Side-chain changes in a nanobody designed against an E2 ubiquitin-conjugating enzyme

The target was an E2 ubiquitin-conjugating enzyme from Opisthokonta.

Target sequence: SLLPVRKLQEDPPAGVSGAPSENNIMVWNAVIFGPEGTPFEDGTFKLIVEFTEEYPNKPPTVRFVSKMFHPNVYADGSICLDILQNRWSPTYDVSSILTSIQSLLDEPNPNSPANSQAAQLYQENKREYEKRVSAIVEQSWRDS

Starting nanobody, numbered sequentially rather than by an antibody scheme: EVQLVESGGGLVQAGGSLRLSCVASGIDYPIIFMAWYRQPPGNERDWVATIFREKTFIADSVKGRFTVSRDNAKNTLYLQMNSLEPEDTATYYCWDILGDIWGQGTLVTVSS

Folding the sequences together gives this model.
Amino acid sequence: SLLPVRKLQEDPPAGVSGAPSENNIMVWNAVIFGPEGTPFEDGTFKLIVEFTEEYPNKPPTVRFVSKMFHPNVYADGSICLDILQNRWSPTYDVSSILTSIQSLLDEPNPNSPANSQAAQLYQENKREYEKRVSAIVEQSWRDS
Amino acid sequence: EVQLVESGGGLVQAGGSLRLSCVASGIDYPIIFMAWYRQPPGNERDWVATIFREKTFIADSVKGRFTVSRDNAKNTLYLQMNSLEPEDTATYYCWDILGDIWGQGTLVTVSS
Repeated sequence: SLLPVRKLQEDPPAGVSGAPSENNIMVWNAVIFGPEGTPFEDGTFKLIVEFTEEYPNKPPTVRFVSKMFHPNVYADGSICLDILQNRWSPTYDVSSILTSIQSLLDEPNPNSPANSQAAQLYQENKREYEKRVSAIVEQSWRDS
Repeated sequence: EVQLVESGGGLVQAGGSLRLSCVASGIDYPIIFMAWYRQPPGNERDWVATIFREKTFIADSVKGRFTVSRDNAKNTLYLQMNSLEPEDTATYYCWDILGDIWGQGTLVTVSS
């Protein structure tokens, strides 16, 4: 098996970054910055990425630590995203995982609702959806 | 090993200014995701500011008076505090969010 490499720290894609925990190189702290022009703009959303020795043959577990309001994110921060499940590829690295999650923020998948209230507002009341998202964006700046 | 050391605190009269520094050592990469917090005597830590790359976010209570900047060549995060008030009295801490590393803090006392 391969341990995670530090490539993300040397040349991170725009708007994402991550670093291994000081105490456990198999657990990474990560951030996804909310894309400009989206309701998530300026959010600094923290995640934890946990690898096993089966990586890259199996995906790591990835969850938000920051409070989220998104159709495809469960209350516990876990993420309903196919590349972390049945569409995993050993060619995906931490960078591609984080950028895929960043893209998900702007393109919710209606077929995989993890938060029914967020999914309903997204489809039926975009104004209220964006108000709720704006609140968690502001909260992300002060995660303690 | 990554370490953060704050400096620049001290006693200042109301209306005055201070600039705090947070120097990071043991880092081979630029500090891109950092925050300032403060802990008033006998109270919980309060968020002051966050910086991610070139973007800064400032708490409402200090907006317009405090600014955050970064010097990547020196691995240093700054907090410029202007128009200080007695309510700003606190120990100020910097936080490397991705590394989850806190500095030891620097005390700022604002007298009336």

All structures and effects on binding described here came from computational prediction, not from experiment.

1. The L98Y form of the binder was predicted to grip the target far less tightly than the starting design, which remained the baseline. In CDR3, Leu98 had rested against target Ser17, Asn29, Ala30 and Val31, with a backbone hydrogen bond to Asn29. The tyrosine variant could not be placed reliably, perhaps because its larger ring did not fit this strand surface.

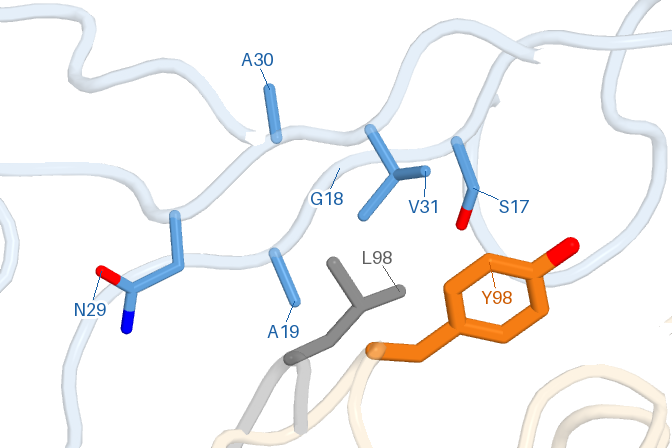
L98Y near target Ser17, Asn29, Ala30 and Val31, with the old side chain gray, the new one orange and target residues blue. Dashes in these pictures mark polar contacts in a single prediction; some don't hold up in repeat predictions, and the text doesn't count them.

2. Computationally, the binder carrying Y29L and F57L bound very unfavorably compared with the baseline. Binder position 29, in CDR1, only grazed the target before and after. In CDR2, Leu57 kept the phenylalanine's contacts with target Asp42 and Trp141 but lost target Phe33, while binder Trp47 and Thr50 lost their hydrogen bonds to the Trp141 backbone. These losses may explain the decline, although neither change could be blamed alone.

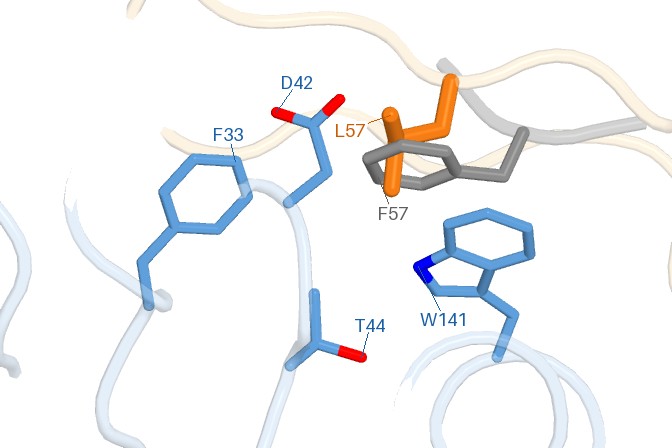
F57L near target Phe33, Asp42 and Trp141.

3. With L98A, the modelled binder appeared to bind much less tightly and again had no reliable placement. Alanine removed most of the side chain that had covered target Ser17 and Asn29 to Val31. Since both a larger and a smaller residue fared badly, this patch probably needed something close to leucine in size and shape.

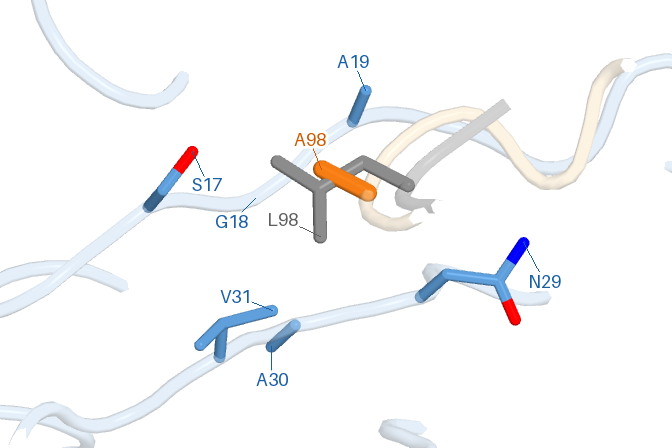
L98A near target Ser17, Asn29, Ala30 and Val31.

4. Carrying F52Q, the binder formed a predicted interaction far weaker than that of the baseline. In CDR2, Phe52 had lain against target Gly15, Val31 and Phe33. Glutamine kept only the last of these and added hydrogen bonds to target Thr44 and the Asp42 backbone, while binder Leu98 lost its bond to target Asn29. The new polar contacts apparently did not repay the losses.

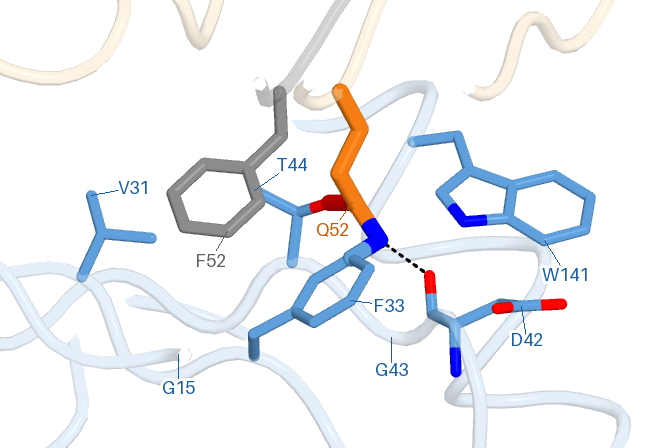
F52Q near target Val31, Phe33, Asp42 and Thr44.

5. The form with F57K and I97K was predicted to grip the target more tightly, and it became the baseline. Binder Lys57 gave up target Phe33 but stayed against Asp42 and Trp141, forming a salt bridge with the aspartate. In CDR3, Ile97 had simply touched target Lys46. Its lysine replacement hydrogen-bonded to target Thr44, Lys46 and Ser140, touched Val31 and paired with Asp143. Both new positive charges thus found acidic partners, a plausible source of the gain, though their contributions were not separated.

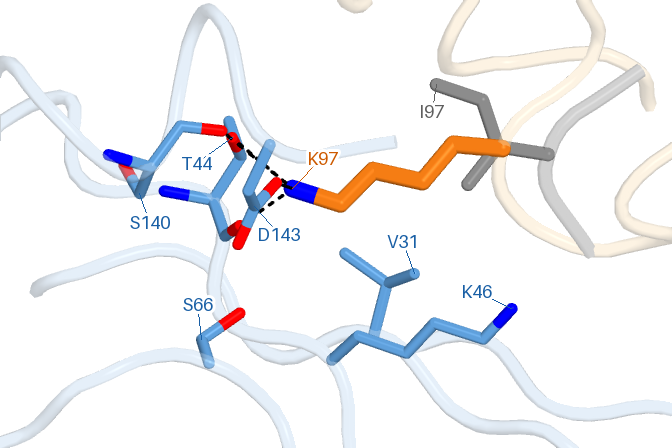
I97K near target Thr44, Lys46, Ser140 and Asp143.

6. In the computation, the binder carrying Y29R and K57L compared very unfavorably with the baseline. Binder Arg29 touched target Ala19, as the tyrosine had. Leucine at binder position 57 reached target Phe33 but lost Trp141 and the salt bridge to Asp42. As in the earlier Leu57 variant, binder Trp47 lost its hydrogen bond to target Trp141, which cast suspicion on the leucine without isolating it.

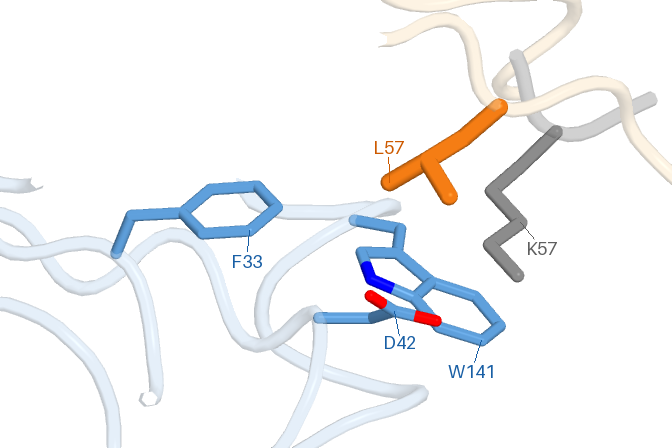
K57L near target Phe33, Asp42 and Trp141.

7. With F52Y, the binder appeared in the model to bind about as tightly, and the change was not kept. Either ring lay against target Phe33, Asp42 and Thr44. The added hydroxyl hydrogen-bonded to Asp42, possibly gaining little more than it gave up in bonds to water.

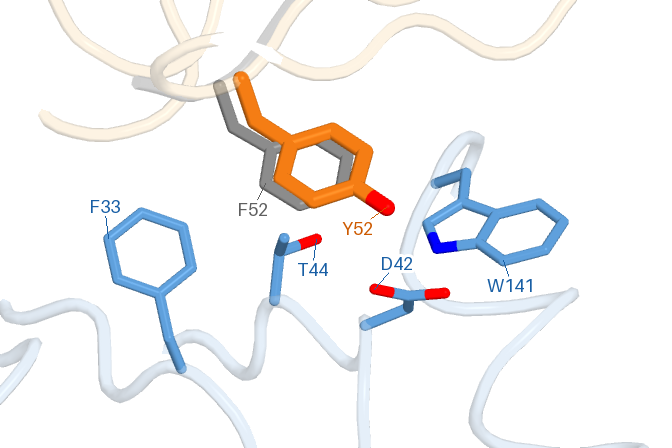
F52Y near target Phe33, Asp42 and Thr44.

8. Carrying R53K, the binder formed a computed interaction that roughly matched the baseline's. At this CDR2 position, lysine preserved both the positive charge and the contact with target Phe33, suggesting that arginine's guanidinium group offered nothing special. The baseline stood.

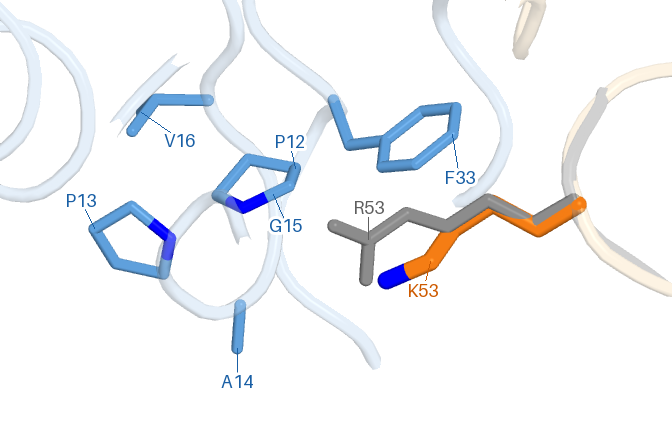
R53K near target Pro12 to Val16 and Phe33.

9. The R53E form was predicted to hold the target more tightly and was carried forward. Glutamate touched target Phe33, as arginine had, and made no salt bridge. Elsewhere, binder Ile32 gained contact with target Val31 and binder Phe52 with target Trp141, while binder Lys55 and Lys97 lost polar contacts. The charge reversal may have let the loops settle differently, but the contacts gave no clear explanation.

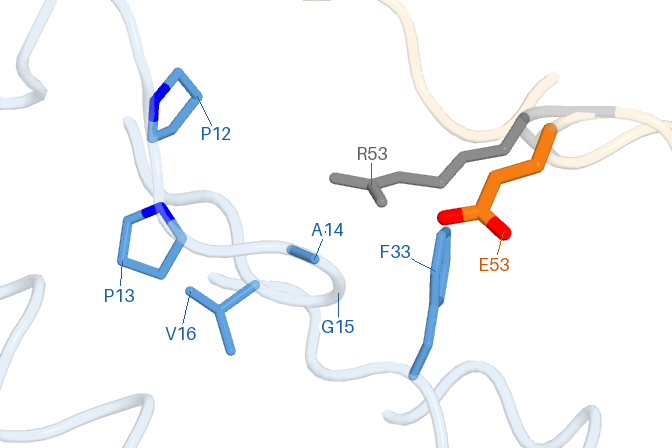
R53E near target Pro12 to Val16 and Phe33.

10. Computationally, the binder carrying F52S and K57F bound comparably to the baseline, which was retained. Binder Ser52 kept target Phe33 but lost Asp42, Thr44 and Trp141. Binder Phe57 lay against target Asp42 and Trp141 without the salt bridge. In CDR1, the binder's own Phe33 took up packing that Ile32 lost. This may have compensated, and neither a ring at position 52 nor a charge at 57 seemed indispensable.

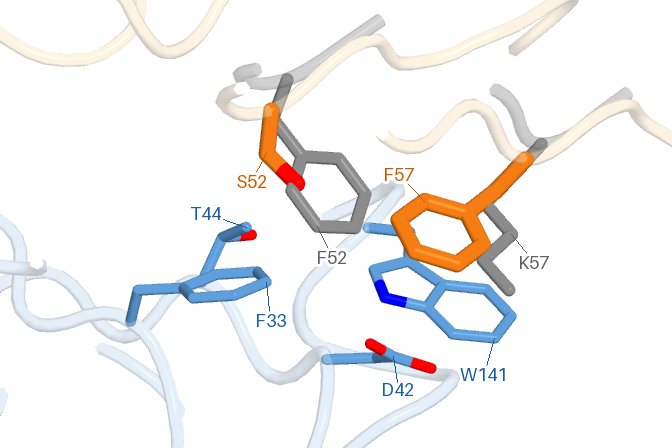
F52S and K57F near target Phe33, Asp42, Thr44 and Trp141.

11. With F52Y, now alongside Glu53, the modelled binder appeared to bind less tightly, and the change was dropped. Tyrosine hydrogen-bonded to the side chain and backbone of target Asp42 but lost the contact with target Trp141 that phenylalanine had recently acquired. That loss could explain why a previously neutral change now carried a cost.

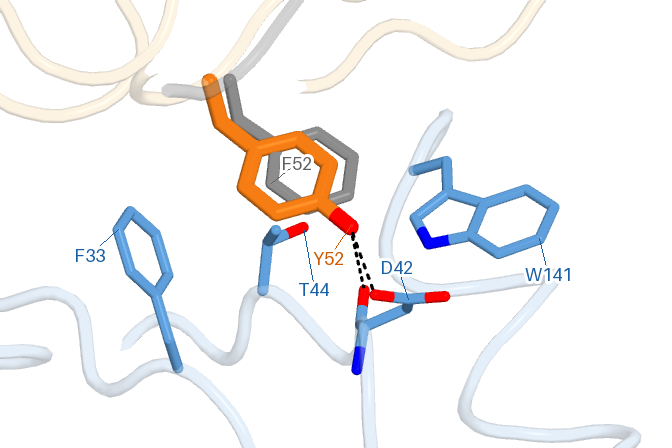
F52Y near target Phe33, Asp42, Thr44 and Trp141.

12. Carrying F33V, the binder formed a stronger predicted interaction and became the new baseline. In CDR1, the phenylalanine had touched target Thr44 and Trp141, whereas valine touched target Phe33 and Thr44. Binder Lys97 regained its backbone hydrogen bond to target Lys46, and framework Tyr37 bonded to the backbone of target Ser144. The smaller hydrophobic residue may have let its neighbors seat better, despite some lost packing at binder Phe52 and Leu98.

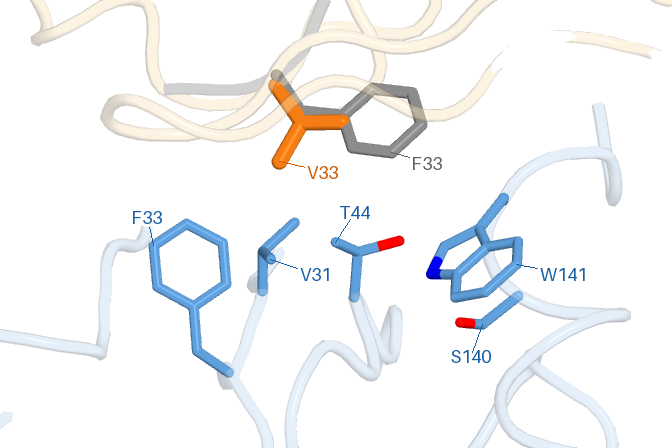
Binder F33V near target Phe33, Thr44 and Trp141.

13. The Y29L form was predicted to grip about as tightly as the baseline and was not adopted. Leucine preserved the tyrosine's contact with target Ala19, and a new approach of binder Glu1 to the like-charged target Glu22 brought no evident penalty. This tolerance pointed toward F57L as the harmful change in trial 2, although the background differed.

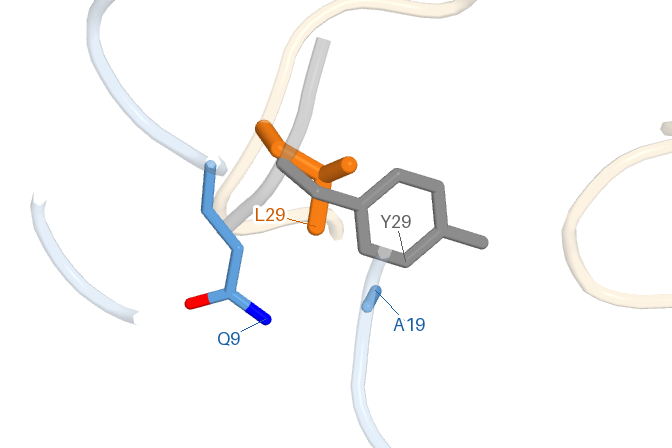
Y29L near target Gln9 and Ala19.

14. In the computation, the binder carrying F52Y on the Val33 background bound comparably to the baseline, so phenylalanine stayed. Both rings touched target Phe33, Asp42 and Thr44. Binder Phe52 no longer had a contact with target Trp141 to lose, consistent with the interpretation of trial 11.

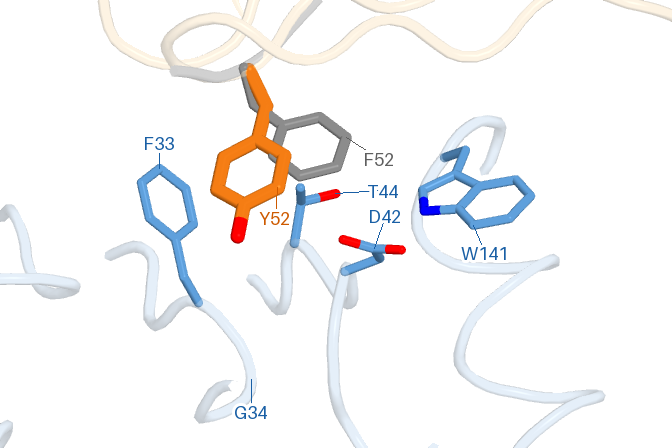
F52Y near target Phe33, Gly34, Asp42 and Thr44.

15. With I32W, the binder appeared in the model to bind about as tightly, and isoleucine was retained. This CDR1 residue had touched target Ser17, Val31 and Phe33. Tryptophan exchanged Val31 for target Gly15 and Val16, so its extra bulk seemed to shift the packing without improving it.

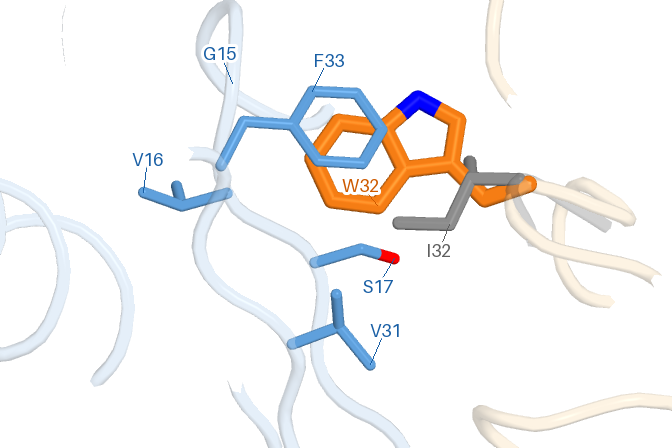
I32W near target Gly15, Val16, Ser17, Val31 and Phe33.

16. Carrying K57R, the binder formed a predicted interaction on a par with the baseline's, and lysine stayed. Arginine reproduced the salt bridge to target Asp42 and the contact with target Trp141, as might be expected of another long, positively charged side chain.

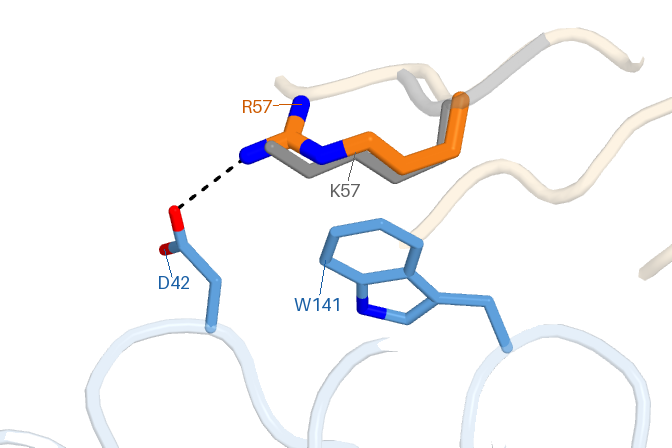
K57R near target Asp42 and Trp141.

17. The F52L form was computed to grip about as tightly as the baseline and did not replace it. Leucine maintained the contacts with target Phe33, Asp42 and Thr44, suggesting that an aliphatic group could stand in for the ring. Shifts elsewhere may have offset one another: binder Lys55 gained a salt bridge to target Glu41, while binder Leu98 lost its hydrogen bond to target Asn29.

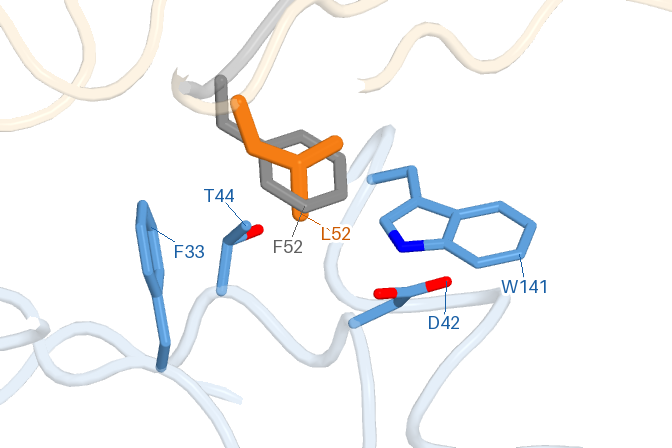
F52L near target Phe33, Asp42 and Thr44.

The best design overall emerged from trial 12 and carried F33V, R53E, F57K and I97K. It was predicted to bind far better than the starting nanobody, and its interface was modelled with confidence.

Final sequence: EVQLVESGGGLVQAGGSLRLSCVASGIDYPIIVMAWYRQPPGNERDWVATIFEEKTKIADSVKGRFTVSRDNAKNTLYLQMNSLEPEDTATYYCWDKLGDIWGQGTLVTVSS

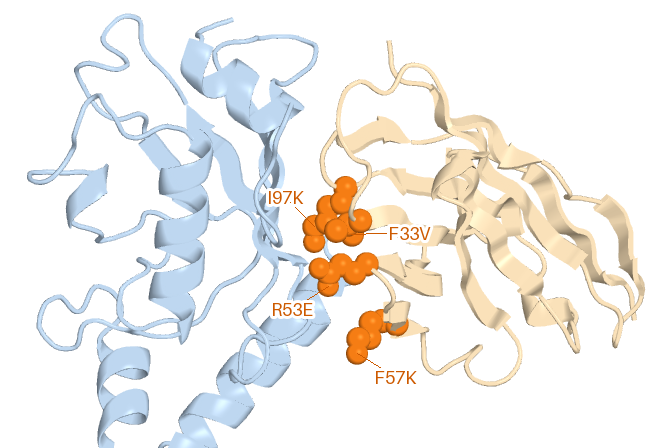
The final complex, with the target pale blue, the binder pale orange and the side chains that differ from the start as orange spheres.

Taken together, the predictions favor a binder that covers the target's strands with hydrophobic side chains and meets its acidic loops with basic ones. Leucine is preferred at binder position 98, against target Ser17 and Asn29 to Val31, and valine over phenylalanine at binder position 33. Binder Lys97 pairs with target Asp143, and lysine or arginine at binder position 57 with target Asp42, although the benefit of the two lysines was seen only jointly. Glutamate is favored at binder position 53 for unclear reasons. Binder Tyr37, Trp47 and Thr50 hydrogen-bond to the target's C-terminal backbone, and binder Lys55 pairs with target Glu36 and Asp42, but none of these was varied.

The predictions allow more latitude at binder positions 29, 32 and 52, where other hydrophobic residues served about equally well. They disfavor tyrosine or alanine at 98 and probably leucine at 57. They also give no reason to seek extra hydrogen bonds from position 52, where glutamine was very costly in the starting design and tyrosine was at best neutral.